# Fitting a minibinder to the surface of TusB

The surface of TusB that this binder covers brings together a short helix near the target's N-terminus and the strand at its C-terminus. A phenylalanine and a tryptophan give it an aromatic centre, with polar and charged groups around the edge. The target is the sulfurtransferase complex subunit TusB from a Xanthomonadales bacterium, and the binder is an 86-residue miniprotein. All structures and binding effects described here are computed, and none has been measured.

Target sequence: MDSNLHLVLGSADSFDACRQFVRQGDAVLLADAGVMALAGDLTGFSSEVPLLALHADVAARGLLQRAQTLPVQLVDDAQWAELVTAHTHTLSWK

Starting binder: SLEDKVESIVNKYADDLEKAIDNGDEDALEDIIEDIAEDVVKELGIENIDPSLIAKAAVFAGYSGNYSVKELEDIILILLEILLQQ

Structure prediction before any mutation:
């Protein structure tokens, strides 16, 4: 069964575009400017699809405290590499 | 195959896509990809895929100023395959 890692790099708008293509078995990783999705509206995002964000990028934008109130897992570069190997495809959203 | 059909249709728009990519013209790129998606849906008789959804998503997934026509073709194919997995 094919599964996708959705790498959101661009913005909260990139996250909104991405979420329409998320399926069970996928994961979403927010990085770079894409972590700004945490400042937006996450209503309706599936509780069964992991939502992750790079810790360094969240910290750089002052979003650590907000992230603690959200259903998001903060990850490092090693965990990102594991996510890539765990999914059939990686699709980047800018 | 879906791959062959998408390739054939994208080739019809290749010059327009190259111009939009070179100009960084996201609006033109979105319009062209919507036309491609409409042609694919029509030729394959697919009734429950919105070509506008493909076009909007492909701009976010594909636009970087570095994309080629082939990379856009691949993105369109992946997005279609995801939507057909129902």
């Amino acid at each position: 069964m094919d599964s996708n890692l959705h790498l959101v790099l661009g913005s909260a708008d990139s996250f909104d575009a991405c979420r329409q293509f998320v399926r069970q078995g996928d994961a979403v990783l927010l990085a770079d400017a894409g972590v700004m999705a945490l400042a937006g509206d996450l209503t309706g995002f599936s509780s069964e699809v992991p939502l992750l964000a790079l810790h360094a990028d969240v910290a750089a934008r002052g979003l650590l405290q907000r992230a603690q109130t959200l259903p998001v897992q903060l990850v490092d570069d090693a965990q990102w590499a594991e996510l890539v190997t765990a999914h059939t495809h990686t699709l980047s959203w800018k | 195959s879906l791959e062959d059909k998408v390739e054939s249709i994208v080739n019809k728009y290749a010059d327009d896509l190259e111009k939009a990519i070179d100009n960084g013209d996201e609006d033109a790129l979105e319009d062209i990809i919507e036309d491609i998606a409409e042609d694919v849906v029509k030729e394959l008789g697919i009734e429950n895929i919105d070509p506008s959804l493909i076009a909007k998503a492909a701009v976010f997934a594909g636009y970087s100023g570095n994309y080629s026509v082939k990379e856009l073709e691949d993105i369109i194919l992946i997005l279609l395959e995801i939507l057909l997995q129902q």

At the start, the binder's third helix lays Leu53 against target Gln20 and Phe21, Ala57 against Phe21 and Trp93, and Ala61 against Trp93. Binder Phe60 covers target Asp13, Ser14 and Ala17 and shares a backbone hydrogen bond with Lys94. From the binder's fourth helix, Leu79, Ile82 and Leu83 all meet target Phe21, with Leu79 also reaching Trp93 and Ile82 reaching Arg23.

Each trial mutates the best design so far, called the parent, and is compared with it.

## Trial 1: Ala61→Ile

Ala61→Ile, in the binder's third helix, is predicted to improve binding greatly. Both residues rest on target Trp93, but isoleucine offers the indole ring much more hydrocarbon than alanine's methyl group does. It probably fills the space better, enough to outweigh binder Leu79 losing contact with the same ring. Ile61 is carried forward.

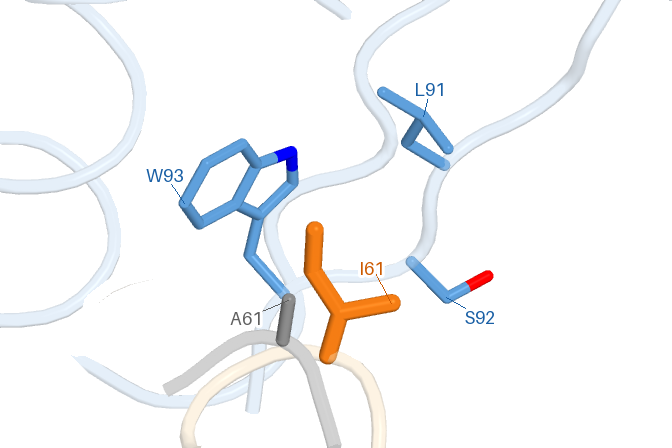
Ala61→Ile beside target Leu91, Ser92 and Trp93, with the old side chain in gray, the new one in orange and target residues in blue. Here and below, any dashes link polar atoms that lie close in one sampled model; the discussion ignores those that don't recur across predictions.

## Trial 2: Phe60→Gln

Phe60→Gln, one position earlier, leaves predicted binding about the same. The phenyl ring lies against target Asp13, Ser14, Ala17 and Trp93. Glutamine keeps the Trp93 contact and the backbone bond to Lys94, and trades the remaining packing for hydrogen bonds to Ser14 and the Lys94 backbone. Binder Leu53 also leaves target Gln20. The polar gains seem to balance the lost packing, and Phe60 stays.

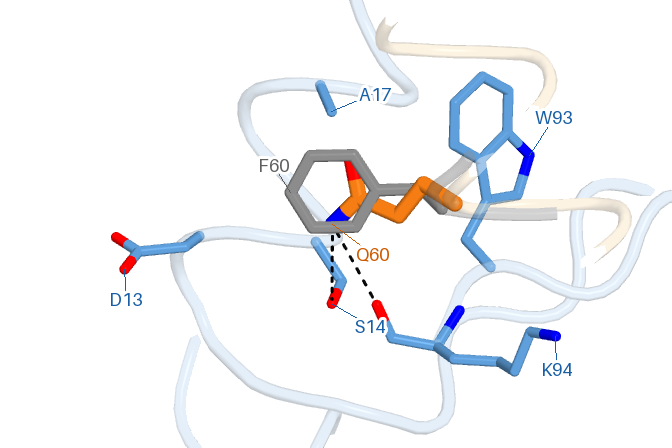
Phe60→Gln with target Asp13, Ser14, Ala17, Trp93 and Lys94.

## Trial 3: Phe60→Val, Leu79→Ile and Ile82→Trp

Together, Phe60→Val, Leu79→Ile and Ile82→Trp are predicted to destabilize the complex severely. The binder can no longer be placed reliably, so the new contacts are unknown. In the parent, Phe60 spans the target's helix and Trp93, while Leu79 and Ile82 meet target Phe21. Altered branching or added bulk could spoil that fit, but no single mutation can be blamed. The parent stands.

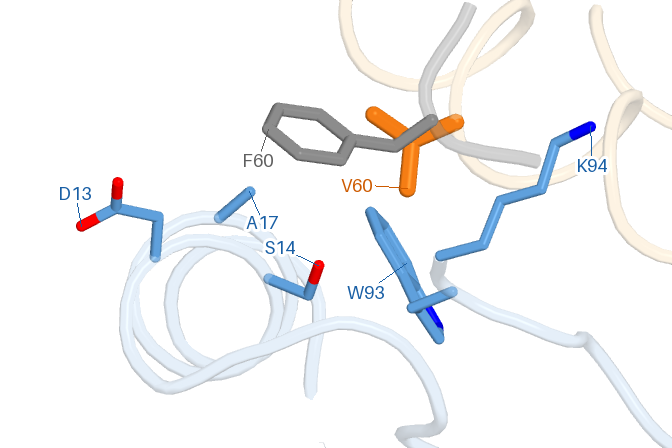
Phe60→Val with target Asp13, Ser14, Ala17, Trp93 and Lys94.

## Trial 4: Leu53→Ala, Ser64→Leu and Leu83→Val

The predicted effect of Leu53→Ala, Ser64→Leu and Leu83→Val is strongly negative, and again no dependable binding arrangement emerges. Both original leucines touch target Phe21, and Leu53 also touches Gln20, whereas Ser64 sits in a binder loop without lasting contact. Shortening both leucines may leave the phenyl ring poorly covered, though the loop mutation could contribute too. None is kept.

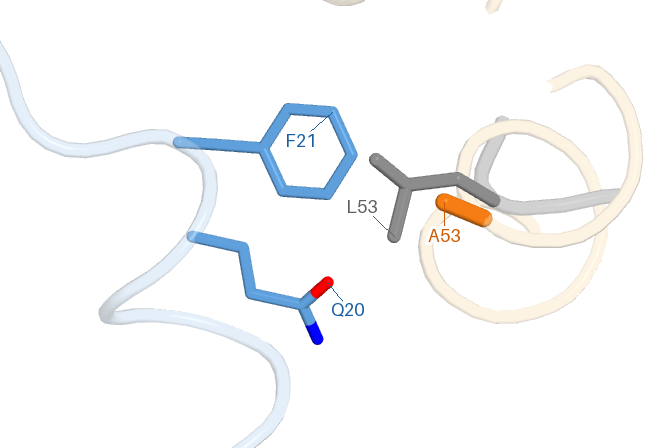
Leu53→Ala beside target Gln20 and Phe21.

## Trial 5: Leu83→Arg

With Leu83→Arg in the fourth helix, expected affinity hardly changes. Arginine still lies against target Phe21 and adds a hydrogen bond to the Gln20 backbone, while binder Ile54 gains contact with Phe21. Arginine's long aliphatic stem can apparently stand in for leucine, leaving its charged tip to find a polar partner. With no clear gain, Leu83 remains.

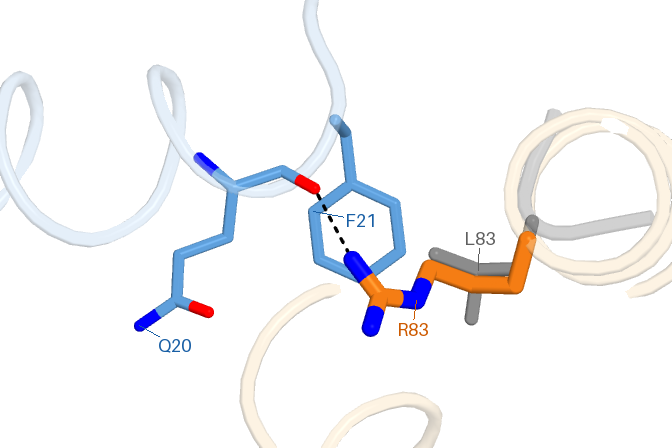
Leu83→Arg beside target Gln20 and Phe21.

## Trial 6: Tyr63→Ser

Tyr63→Ser, in the loop after the third helix, is expected to enhance affinity. Tyrosine has no persistent contact with the target, and serine only grazes target Lys94, so the contacts do not explain the gain. Perhaps a small side chain lets the loop settle more easily beside the target's C-terminus. Ser63 joins the parent.

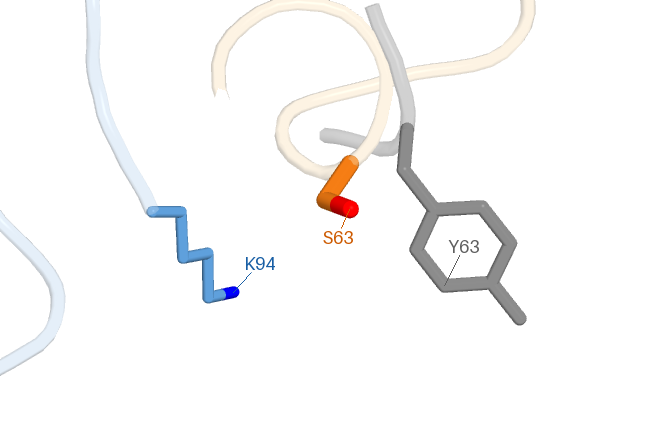
Tyr63→Ser near target Lys94.

## Trial 7: Phe60→Tyr

Phe60→Tyr has no appreciable effect on predicted binding. Tyrosine reproduces the packing against target Asp13, Ser14, Ala17 and Trp93, along with the backbone bond to Lys94. Its extra hydroxyl finds no hydrogen-bond partner on the target, which may be why it adds nothing. The parent keeps phenylalanine.

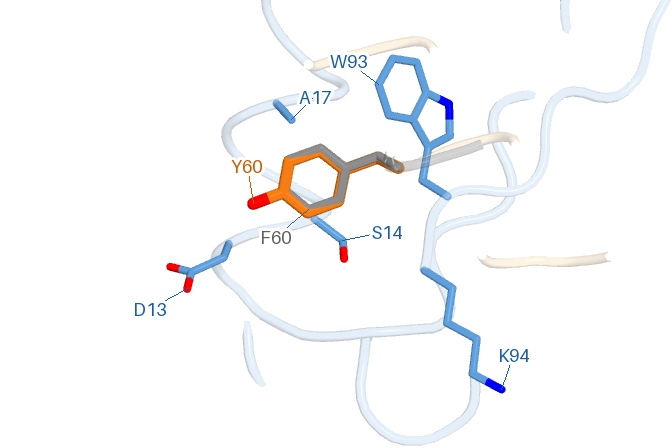
Phe60→Tyr with target Asp13, Ser14, Ala17, Trp93 and Lys94.

## Trial 8: Ile82→Ser

Ile82→Ser, in the fourth helix, is predicted to stabilize the complex. Isoleucine presses against target Phe21 and Arg23; serine keeps the Phe21 contact and forms a hydrogen bond with target Asn4. The neighbours benefit as well. Binder Ile61 reaches target Leu91, binder Leu79 regains Trp93, and the backbone of binder Glu81 bonds to Arg23. A small polar residue plausibly suits this spot between a ring and an amide, letting the helix seat more snugly. Ser82 is adopted.

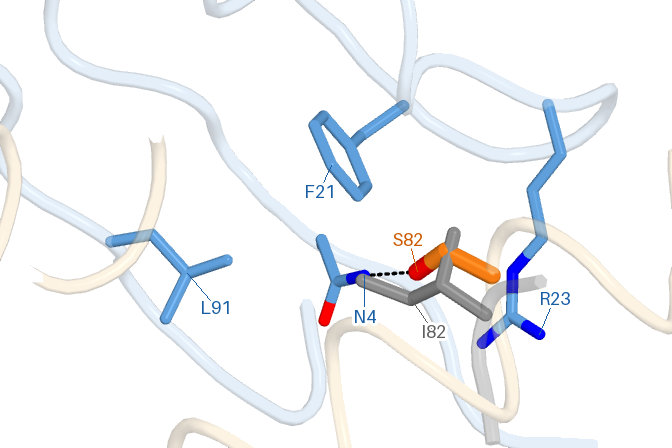
Ile82→Ser among target Asn4, Phe21, Arg23 and Leu91.

## Trial 9: Leu83→Ser

Leu83→Ser is predicted to impair binding sharply. Serine scarcely reaches target Phe21, and binder Leu53 loses that ring too. A new contact between binder Gln85 and target Met1 does not make up for it. Since arginine is tolerated here, the likely requirement is enough hydrocarbon to cover Phe21, even if the tip is polar. Leu83 is retained.

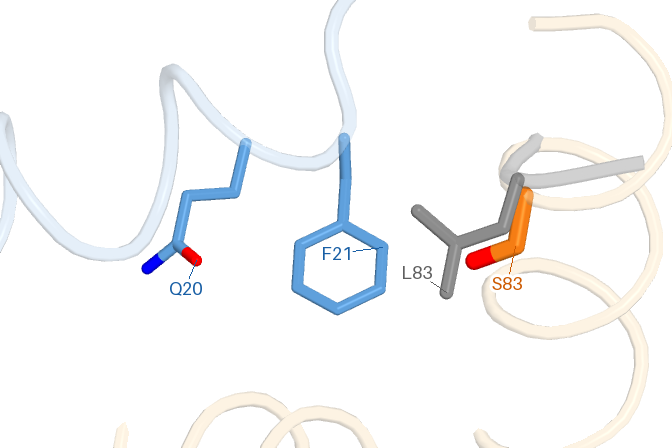
Leu83→Ser beside target Gln20 and Phe21.

## Trial 10: Gln85→Met

For Gln85→Met, at the end of the fourth helix, the predicted effect is neutral. Glutamine both lies along target Arg23 and hydrogen-bonds to it, while methionine keeps only the packing. The bond may be worth little because water can satisfy the same groups at the edge of an interface. The parent is unchanged.

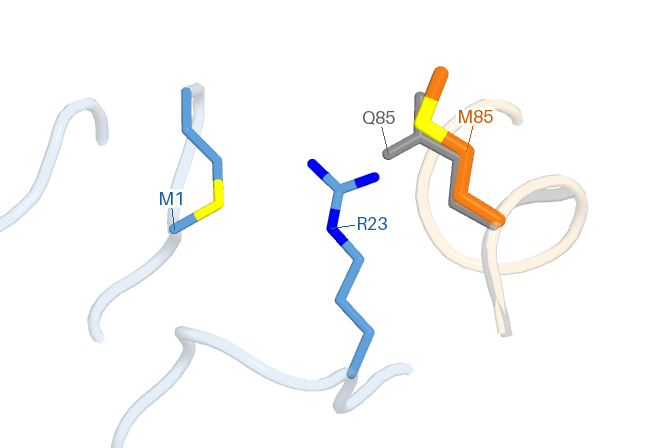
Gln85→Met near target Met1 and Arg23.

## Trial 11: Phe60→Leu

Predicted binding holds steady with Phe60→Leu. Leucine gives up target Asp13, Ser14 and Ala17 but keeps Trp93 and the backbone bond to Lys94, and binder Ser64 gains contact with Lys94. Phenylalanine, glutamine, tyrosine and leucine all preserve the Trp93 and Lys94 interactions, suggesting that these matter more than covering the target's helix. Phe60 stays in place.

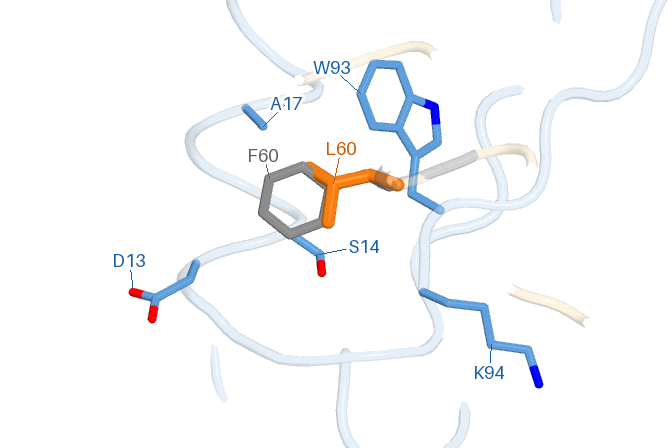
Phe60→Leu with target Asp13, Ser14, Ala17, Trp93 and Lys94.

## Trial 12: Gln85→Tyr

Gln85→Tyr is expected to leave affinity much as it is. Tyrosine only brushes target Arg23, giving up both the hydrogen bond and the close packing of glutamine. Taken with the methionine result, this suggests that side chain 85 contributes little. The mutation is not kept.

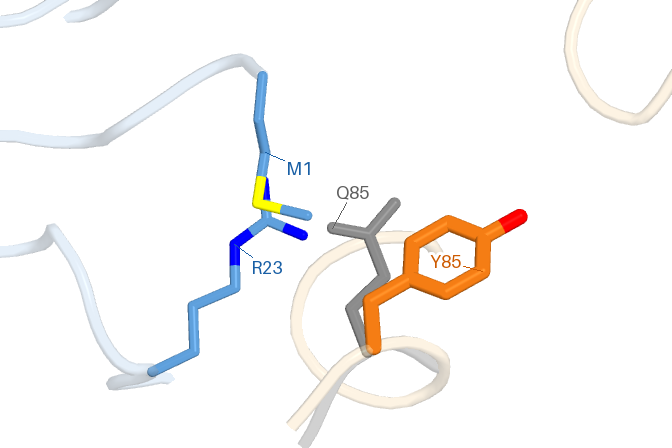
Gln85→Tyr near target Met1 and Arg23.

## Trial 13: Gln86→Leu

Gln86→Leu, at the binder's C-terminus, is expected to reduce affinity. Glutamine hydrogen-bonds to the backbone of target Gln20 and Val22, where the target's helix gives way to a loop. Leucine's side chain cannot form such bonds and makes only glancing contact with Arg23. Helix ends often leave backbone groups available, and a long amide side chain seems well suited to reach them. Gln86 remains.

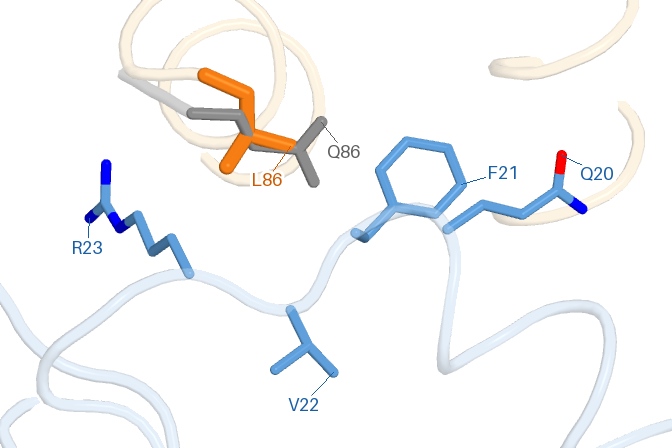
Gln86→Leu with target Gln20, Phe21, Val22 and Arg23.

## Trial 14: Leu53→Gly, Leu83→Phe and Gln86→Asn

Combining Leu53→Gly, Leu83→Phe and Gln86→Asn is predicted to impair binding heavily. Glycine leaves target Gln20 and Phe21 almost untouched, although binder Phe83 maintains contact with Phe21. Asparagine, one methylene shorter than glutamine, loses the bonds to the target backbone and just skims Arg23. The backbone bond from binder Glu81 to Arg23 also disappears. Lost packing and lost hydrogen bonds may both count, but their shares cannot be separated. All three mutations are discarded.

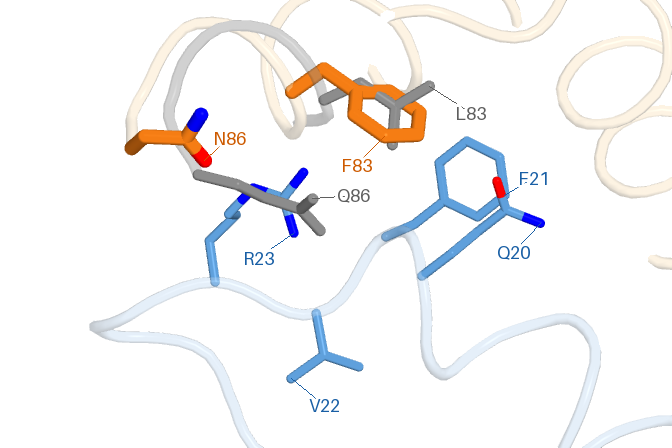
Gln86→Asn and Leu83→Phe with target Gln20, Phe21, Val22 and Arg23.

## Trial 15: Ala57→Gly, Ser64→Gly and Asn66→Gly

As a group, Ala57→Gly, Ser64→Gly and Asn66→Gly are predicted to improve binding. In the third helix, Gly57 retains little of alanine's contact with target Phe21 and Trp93, and binder Ile54 leaves Phe21. In the loop, Gly64 gives up serine's packing on target Ser92 and its hydrogen bond to that residue's backbone. Position 66 has no stable contact before or after.

In exchange, the backbones of binder Ile61 and Ser63 form hydrogen bonds to target Lys94. Glycine's small size and conformational freedom may let this segment adjust to the target's C-terminus, though no one mutation can take the credit. All three are carried forward.

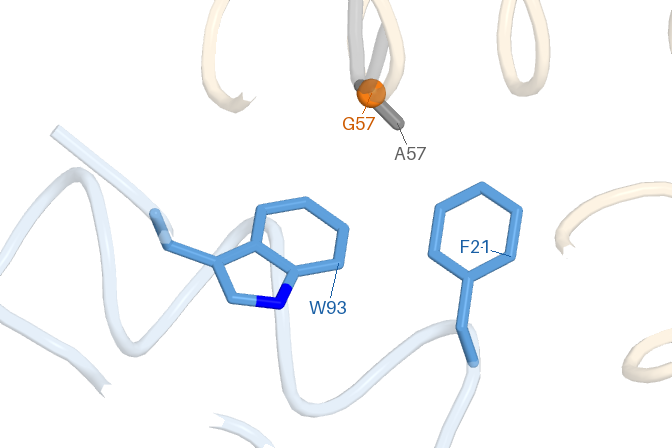
Ala57→Gly beside target Phe21 and Trp93.

## Trial 16: Ile78→Ala

The predicted effect of Ile78→Ala, in the fourth helix, is negative. Isoleucine bridges His89 and Leu91 on the target's C-terminal strand, whereas alanine reaches only Leu91. These side chains project from the same face of the strand, and a methyl group is probably too small to cover both. The parent keeps Ile78.

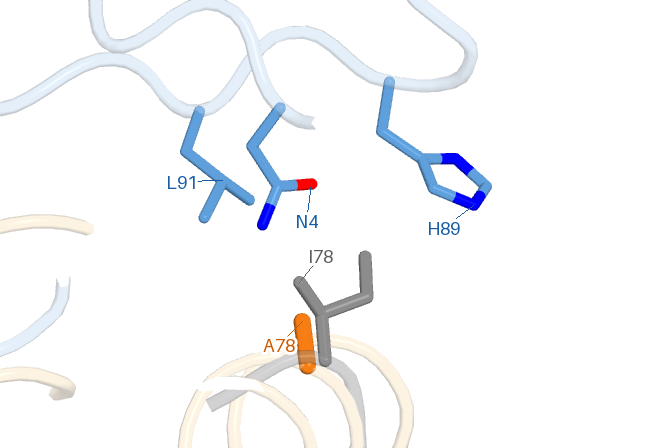
Ile78→Ala with target Asn4, His89 and Leu91.

## Trial 17: Leu79→Met

Leu79→Met, next along that helix, is predicted to destabilize the complex substantially. Leucine touches both target Phe21 and Trp93, but methionine holds only Phe21. Binder Ile61 also loses its packing on target Leu91 and its backbone bond to Lys94. The two side chains are similar in size and both nonpolar, so shape is the likely cause: leucine's forked end may fit between the rings in a way that also supports the third helix. Leu79 stays.

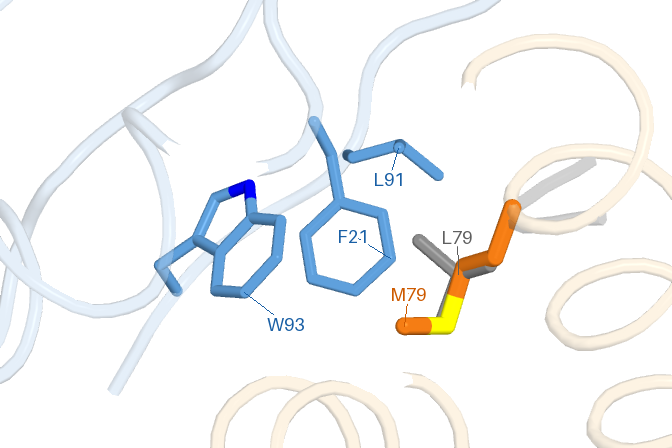
Leu79→Met with target Phe21, Leu91 and Trp93.

## Trial 18: Ser63→Ala

Ser63→Ala, in the binder's loop, makes no real difference to expected affinity. The hydrogen bond to target Lys94 comes from the binder's backbone, so it survives removal of the hydroxyl. This supports the idea that serine's advantage over tyrosine lies in its small size. Ser63 is retained.

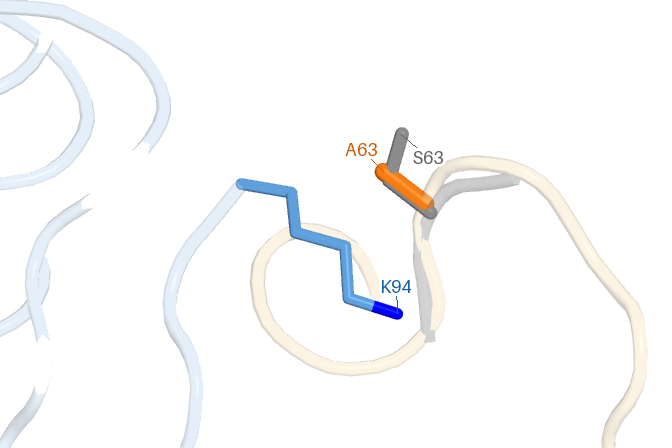
Ser63→Ala near target Lys94.

## Trial 19: Ile78→Lys

Ile78→Lys is predicted to impair binding. Lysine keeps contact with target His89 but loses Leu91, and binder Ile61 loses Leu91 as well. Alanine and lysine each hold on to a different half of isoleucine's footprint, which suggests that a bulky nonpolar side chain is needed to span it. The parent is kept.

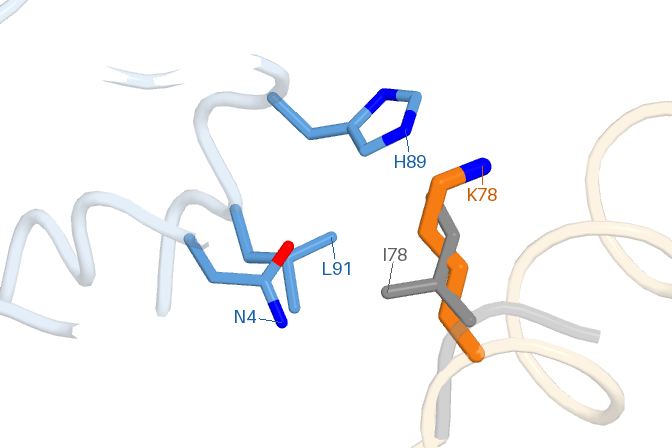
Ile78→Lys with target Asn4, His89 and Leu91.

## What TusB wants from a binder

The best design is the one from trial 15, carrying Ala57→Gly, Ala61→Ile, Tyr63→Ser, Ser64→Gly, Asn66→Gly and Ile82→Ser. It is predicted to bind far better than the starting design, and its interface is modelled with confidence.

Final binder: SLEDKVESIVNKYADDLEKAIDNGDEDALEDIIEDIAEDVVKELGIENIDPSLIAKGAVFIGSGGGYSVKELEDIILILLESLLQQ

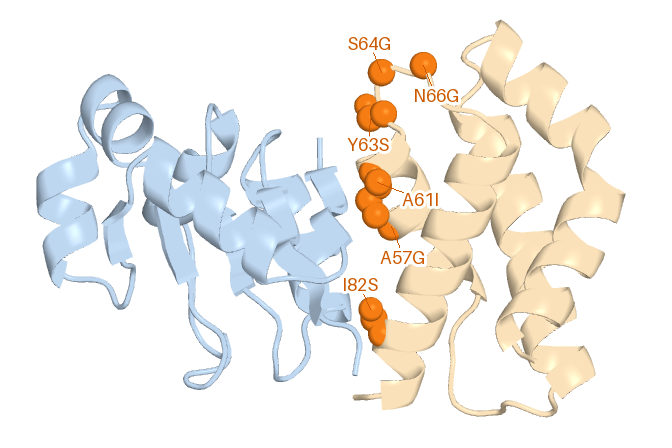
The whole final complex, with the target in pale blue, the binder in pale orange and side chains that differ from the start as orange spheres.

The predictions favor well-shaped hydrocarbon against target Phe21, Trp93 and Leu91. On the binder, that means isoleucine at 61, leucine at 79, a side chain with a substantial aliphatic portion at 83, and isoleucine at 78 to span target His89 and Leu91. Binder Leu53 also covers Phe21, although its replacements are tested only in combination.

Around this core, they favor serine at binder position 82 to pair with target Asn4, and glutamine at 86 to reach the backbone of target Gln20 and Val22. A small residue at 63, with glycines at 57, 64 and 66 taken as a set, suits the approach to target Lys94. Binder positions 60 and 85 accept varied chemistry, with every tolerated residue at 60 keeping the Trp93 contact and the Lys94 backbone bond.

The predictions argue against shrinking binder positions 78 or 83 to alanine or serine respectively, and against lysine at 78, leucine at 86 or tyrosine at 63. Even a conservative swap calls for care beside the target's aromatic rings, where methionine in place of binder Leu79 carries a large predicted cost.